The target was the addiction module toxin RelE from Verrucomicrobiota.

Target sequence: MRLTPAPDRHNLCRVRVIKEKFLREAAPAKSKAGKWLLTWIAVVKNADWRSIRDVRATYPSADPVKVASGRMVTIFNVCGNDFRLITAIHYDKQRLYTLRFMTHADYSKNDWKKEL

Starting nanobody, numbered sequentially along the chain: QVQLVESGGGLVQAGDSLRLSCAASGRTSSIFVMAWFRQAPGKEREFVAAIIWSSGYTYYADSVRGRFTISKDNAKNTVNLRMNSLKSEDTAIYYCAALNYYSYDAITRPSEYKYWGQGTQVTVSS

Here is the predicted structure of the unmutated complex.
Amino acid sequence: MRLTPAPDRHNLCRVRVIKEKFLREAAPAKSKAGKWLLTWIAVVKNADWRSIRDVRATYPSADPVKVASGRMVTIFNVCGNDFRLITAIHYDKQRLYTLRFMTHADYSKNDWKKEL
Amino acid sequence: QVQLVESGGGLVQAGDSLRLSCAASGRTSSIFVMAWFRQAPGKEREFVAAIIWSSGYTYYADSVRGRFTISKDNAKNTVNLRMNSLKSEDTAIYYCAALNYYSYDAITRPSEYKYWGQGTQVTVSS
């Protein structure tokens, strides 16, 4: 019988970004927004986020909001205040869904809050 | 307040090519996704193709992949659909539509689109 390897960092549950390929398509990779999103994806995929507190340790401006469906979403500021990325984070399952990506101006109209 | 106007529809024979255009006006800076949908008589409106305005990334329904090409002209705020190797099954009213946000799940769903053109008829005879 072969011994199993010693536990390492891979035993920790890491956040899985659902449909990340399509988020990479939201902005040109060389643009400021595209570079920010690529970095964000890398950070999230290596994170062990168990609550909004953990998210805010890395992204202090992350904003948890209850939307019309009753669901909680978490909003990230992209390129400072240029864009907003709206996500749903299932901490118990370590999955993150990317819901919407939009300009700050369109975000401020709050249509997404009524529609999600 | 985005207005969309399609043009380029018509009657063609199977195997022909046709080019549709969609001109956007108004607050075009709000556009994140431009798409084409089509509706054949007695059927639901179905997704054809879409383009992400900022990145230029494109999506196609399986039924048109390899035959249709969506493209954009940023200077004219227009989106084009080049339709090659047309079949009788492509007969439909073609609609241009726009979204003011990016979401993968919304791209193929007509109910998610905020802005619509009047439609242009494409008829493919055998």

All structures and effects on binding described here were computed, and none was measured.

## Round 1: S54N/S55F

The binder was changed by S54N/S55F in CDR2, and the predicted result was impaired binding. Ser54 and Ser55 had hydrogen-bonded to the backbone of target Ala26 and Glu25, respectively, with Ser55 also resting against Ala27 and Pro28. The variant could not be placed reliably, perhaps because larger side chains did not fit so near the target backbone. Both serines stayed.

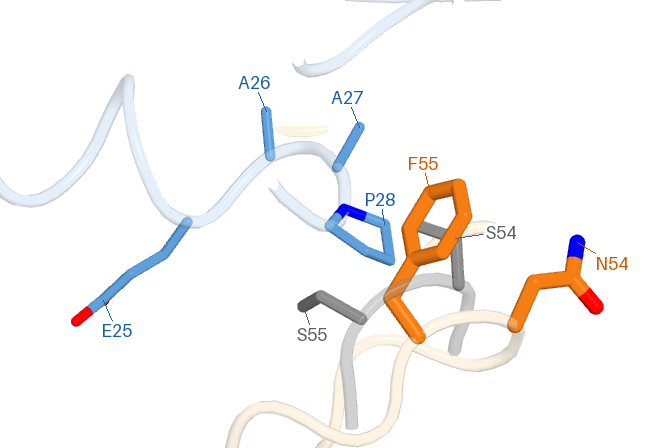
S54N/S55F beside target Glu25 to Pro28, with old side chains in gray, new ones in orange and target residues in blue. Here and below, any dashes link polar atoms that lie close in one sampled model; the text goes by what most predictions agree on, which may be fewer bonds.

## Round 2: S103L/Y104T

Swapping in S103L/Y104T in CDR3 gave a much weaker predicted binder. Ser103 had hydrogen-bonded to the backbone of target Leu99, and Tyr104 had lain against target Phe22. Leucine has no hydroxyl and threonine no ring, so either loss could explain why no dependable pose emerged. Neither edit was kept.

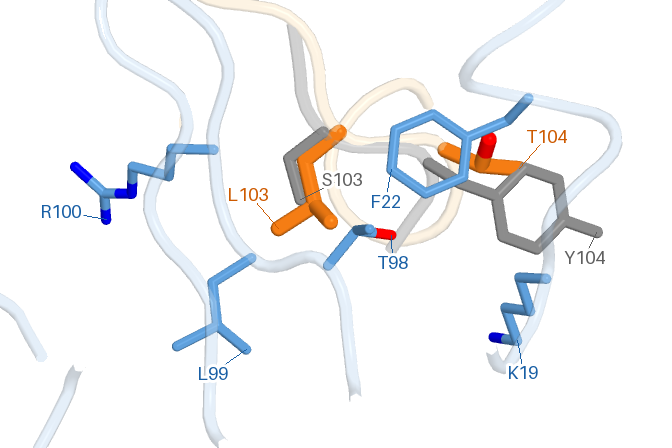
S103L/Y104T with target Lys19, Phe22, Leu99 and Arg100.

## Round 3: F32L/Y57E

For F32L/Y57E, the computed call was far worse. Phe32 in CDR1 had covered target Phe83, Phe101, Met102 and Thr103, while Tyr57 in CDR2 had leaned on target Glu25. The pair removed a ring from a largely hydrophobic patch and introduced an acid where it could face another. It yielded no trustworthy pose and was dropped.

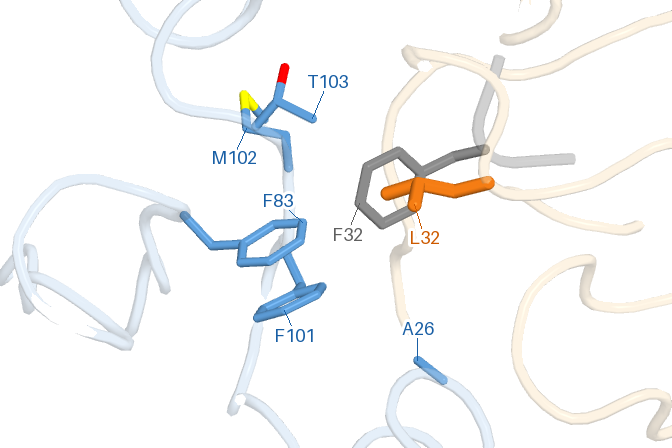
F32L near target Phe83, Phe101, Met102 and Thr103.

## Round 4: Y57R

The edit Y57R brought a large predicted enhancement of binding. Arg57 kept the tyrosine's packing against target Glu25 and added a salt bridge to it. That pairing probably outweighed the nearby positive charge of target Lys21 and a reshuffling of hydrogen bonds, including the loss of one from binder Tyr59 to Glu25. This became the best design so far.

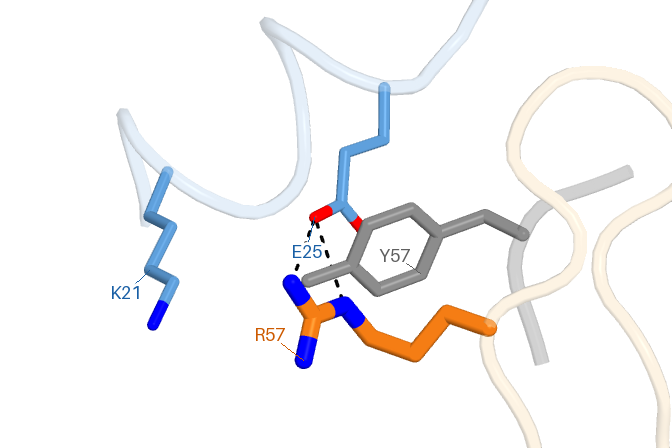
Y57R beside target Lys21 and Glu25.

## Round 5: F32L/Y101Q

With F32L/Y101Q swapped in, the nanobody was predicted to bind far more weakly. In the model of the best design so far, Phe32 only grazed target Ala26, while Tyr101 in CDR3 lay against target Arg100 and Met102. Removing both rings left the pose uncertain, with no way to divide the blame. Both were retained.

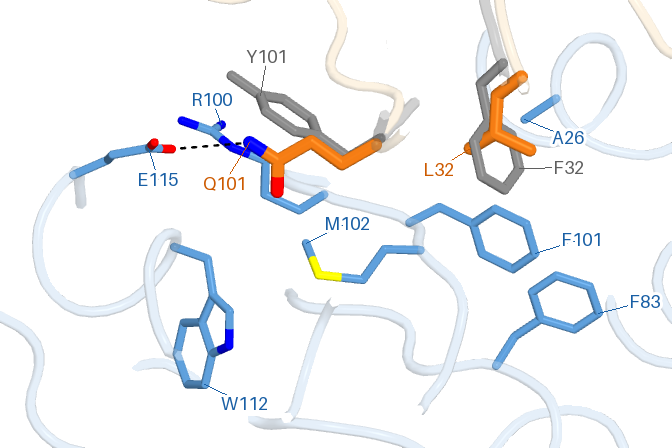
F32L/Y101Q with target Ala26, Phe83, Arg100 and Met102.

## Round 6: R57T/Y102M

R57T/Y102M drew a computed call of no real difference. Thr57 replaced the salt bridge to target Glu25 with a hydrogen bond. Binder Met102 in CDR3 kept the tyrosine's backbone hydrogen bond to target Phe101 and most of its packing, trading Leu23 for Glu25. Binder Asn100 gained a hydrogen bond to target Asp106. Gains and losses may have cancelled, and the pair was not adopted.

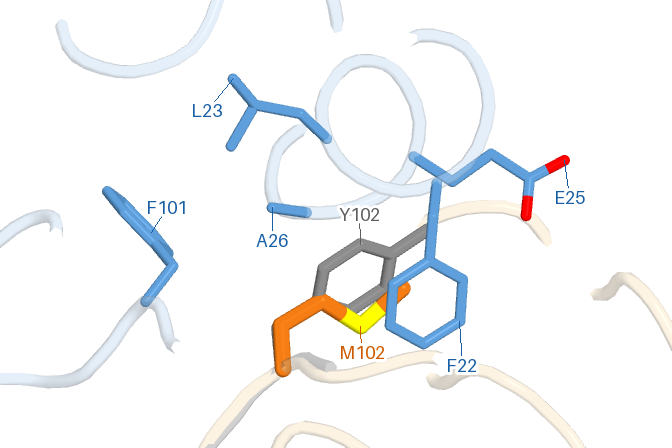
Y102M among target Phe22, Leu23, Glu25, Ala26 and Phe101.

## Round 7: Y102M/P110E

Changing the binder by Y102M/P110E enhanced predicted binding. Binder Met102 nestled against target Phe22, Glu25 and Ala26, preserving the backbone bond to Phe101, and the link from binder Asn100 to target Asp106 reappeared. Flexible methionine may suit this site, but it was never tested alone, and an indirect effect from CDR3 position 110 remained possible even though neither residue there made steady target contact. Both edits joined Y57R in the best design so far.

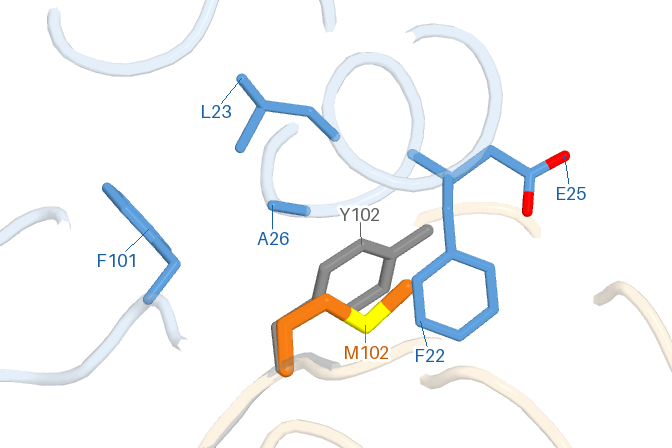
Y102M with target Phe22, Glu25, Ala26 and Phe101.

## Round 8: F32I/S103I

Putting in F32I/S103I left a far weaker binder by prediction. Phe32 had been sitting against target Phe83, Phe101 and Met102, and Ser103 had bonded to the backbone of target Leu99. Branched isoleucine offers neither a flat ring nor a hydroxyl, which may be why no reliable pose formed. The pair was discarded.

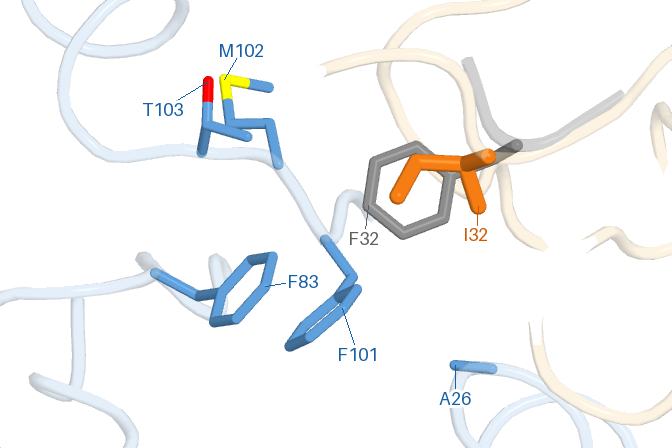
F32I near target Phe83, Phe101 and Met102.

## Round 9: F32I/M102W

The prediction for F32I/M102W was far worse, and the binder had no convincing placement. Besides losing the Phe32 ring again, it carried a bulky tryptophan where its methionine had fitted against target Phe22, Glu25 and Ala26. Tyrosine had been accommodated there, so crowding was only one possible cause. Neither edit went forward.

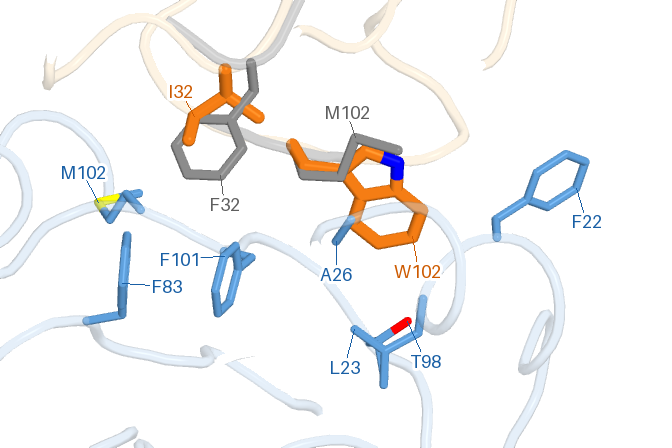
F32I/M102W with target Phe22, Ala26, Phe83 and Phe101.

## Round 10: Y101Q

The single edit Y101Q impaired predicted binding. Like the tyrosine, Gln101 hydrogen-bonded to target Arg100 and packed against Arg100 and Met102, so the contacts did not explain the decline. A broad ring may simply cover those long side chains better. The pose survived here, hinting that F32L had contributed to its loss in round 5, although the background differed. Tyr101 stayed.

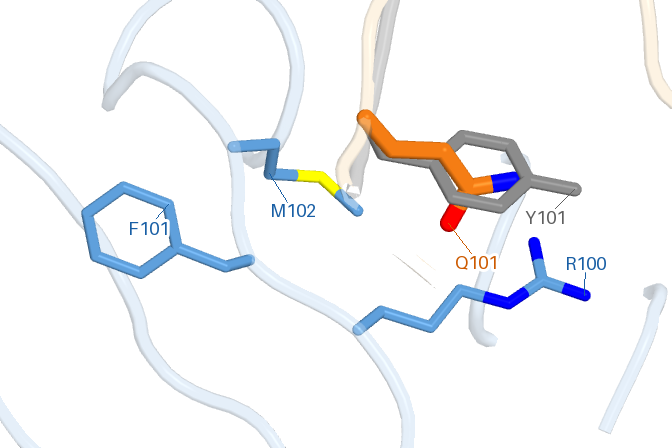
Y101Q against target Arg100, Phe101 and Met102.

## Round 11: I52Q/S103M

Swapping in I52Q/S103M produced a much weaker modelled binder. In CDR2, Gln52 gained a hydrogen bond to target Glu25, which isoleucine had only brushed. However, binder Met103 lost the serine's bond to the backbone of target Leu99 and made little contact in return, while binder Arg57 stopped packing against Glu25. The new bond apparently could not compensate, and both edits were dropped.

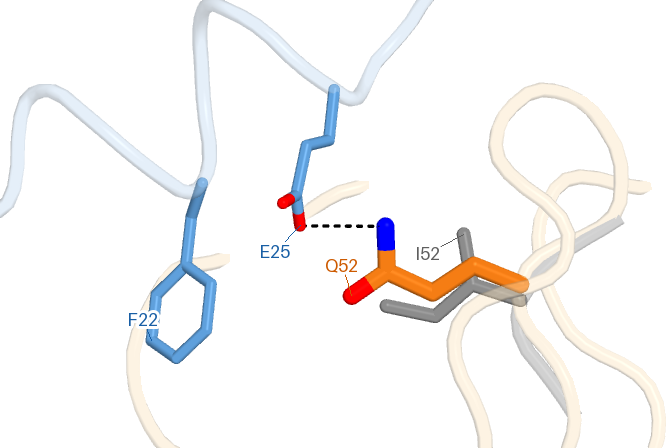
I52Q beside target Phe22 and Glu25.

## Round 12: R57K/M102I

For R57K/M102I, the computed verdict was far worse. Lys57 still touched target Glu25 but formed no salt bridge, despite its positive charge. Ile102 kept the backbone bond to target Phe101 but lost contact with Phe22 and Glu25. Since the salt bridge had also vanished in round 6 without a net penalty, poorer packing at position 102 plausibly contributed. Arginine and methionine remained.

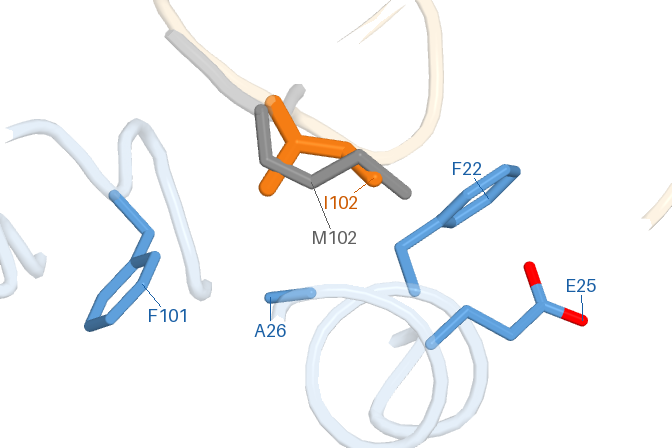
M102I among target Phe22, Glu25, Ala26 and Phe101.

## Round 13: S30Q

The binder was changed by S30Q in CDR1, and a large predicted impairment followed. Ser30 had just skimmed target Thr103 and Asp106. Gln30 pressed against Asp106, while binder Arg27 lost its salt bridge to that residue, along with its unfavorable closeness to target Lys109. The longer side chain seemed to displace a useful charge pair. Ser30 was kept.

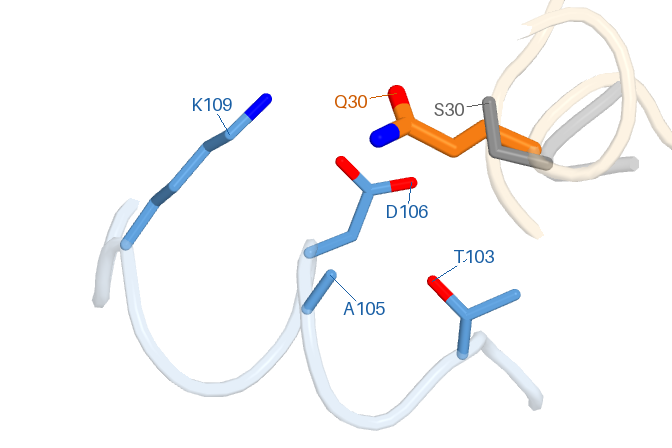
S30Q near target Thr103, Asp106 and Lys109.

## Round 14: I52F/Y101E

With I52F/Y101E in place, the nanobody was expected to bind far more weakly. Ile52 had lightly touched target Phe22 and Glu25, and Tyr101 had lain over target Arg100 and Met102. Although glutamate could in principle pair with Arg100, no reliable pose appeared. Crowding at position 52 or the missing ring at 101 could have been responsible, and the pair was set aside.

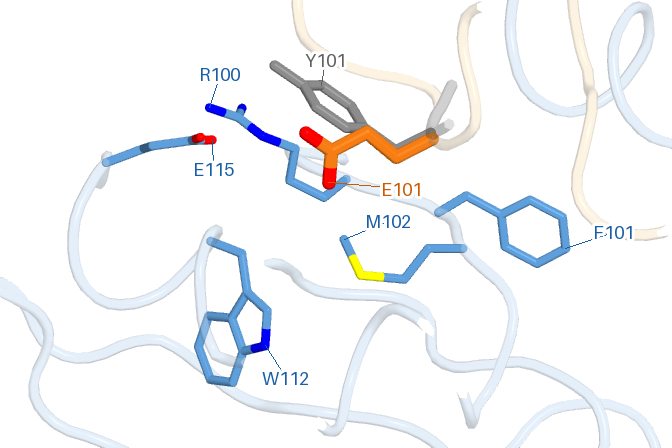
Y101E near target Arg100, Met102 and Glu115.

## Round 15: S54V/Y101W

S54V/Y101W was computed to be worse. Val54 packed along target Glu25 to Pro28 but gave up the serine's hydrogen bond to the Glu25 backbone. Trp101 still covered target Arg100 and Met102 but no longer hydrogen-bonded to Arg100. Elsewhere, binder Asp105 gained a salt bridge to target Lys19, and binder Ile107 left target Phe22. The gains apparently fell short of the losses, so neither edit was kept.

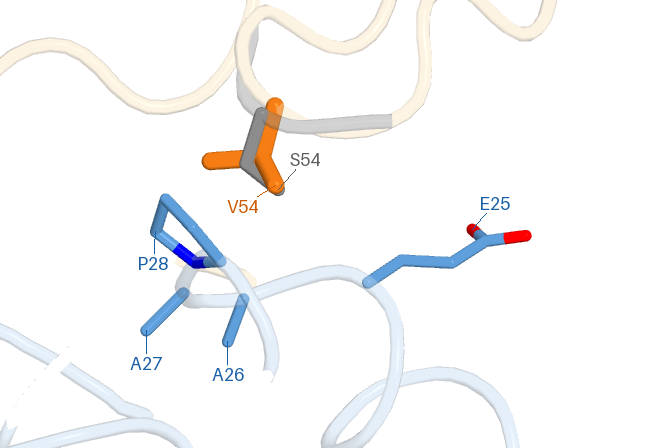
S54V along target Glu25, Ala26, Ala27 and Pro28.

## Round 16: V33I/I52L

The edits V33I/I52L enhanced predicted binding. Leu52 settled against target Phe22 and Glu25, which isoleucine had only grazed, and Ile33 in CDR1 just reached Phe22, where valine had made no steady contact. Binder Met102 also packed against target Phe101. A snugger hydrophobic fit probably outweighed binder Ser54 losing its hydrogen bond and its contact with target Pro28. The two edits, untested separately, entered the best design so far.

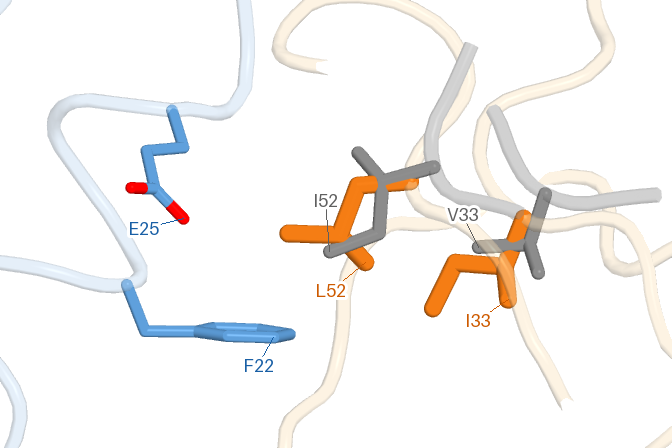
V33I/I52L beside target Phe22 and Glu25.

## Round 17: S55D

Swapping in S55D made a far weaker predicted binder. Asp55 lay against target Glu25 as the serine had, but now two negative charges met. Binder Ser54 recovered its hydrogen bond, yet Leu52 and Ile107 lost their packing on target Phe22, and Arg57 its packing on Glu25. Repulsion probably unsettled this part of the interface, and Ser55 stayed.

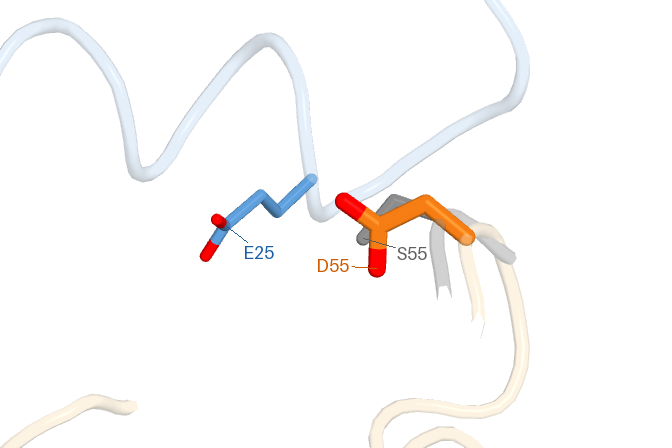
S55D next to target Glu25.

## What the target wants

The best design overall came from round 16 and carried V33I/I52L/Y57R/Y102M/P110E. Its modelled interface was confident, and it was predicted to bind far better than the starting nanobody.

Final sequence: QVQLVESGGGLVQAGDSLRLSCAASGRTSSIFIMAWFRQAPGKEREFVAAILWSSGRTYYADSVRGRFTISKDNAKNTVNLRMNSLKSEDTAIYYCAALNYMSYDAITRESEYKYWGQGTQVTVSS

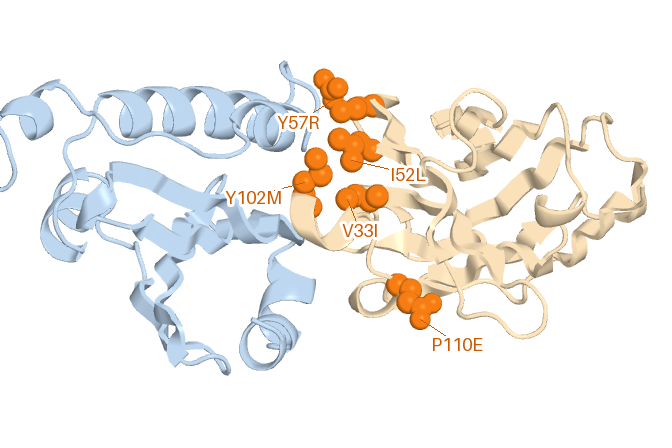
The final complex, with the target in pale blue, the binder in pale orange and side chains that differ from the start as orange spheres.

At the target helix bearing Phe22 and Glu25, the predictions favored close hydrophobic packing beside a charge partner. Binder Leu52, Met102, Tyr104 and Ile107 gathered around Phe22, while Arg57 paired with Glu25 and gave the only gain traced to a single edit.

Along the target strand from Leu99 to Thr103, the favored designs had an aromatic Phe32, a Tyr101 offering both ring and hydroxyl, a backbone hydrogen bond from binder position 102, and a small polar Ser103. Every variant replacing Phe32 or Ser103 fared far worse, though each also carried a second edit.

The predictions also favored keeping small serines at binder positions 30, 54 and 55. They argued against placing an acid beside target Glu25, crowding the salt bridge from binder Arg27 to target Asp106, or giving up a well-placed hydroxyl for added bulk.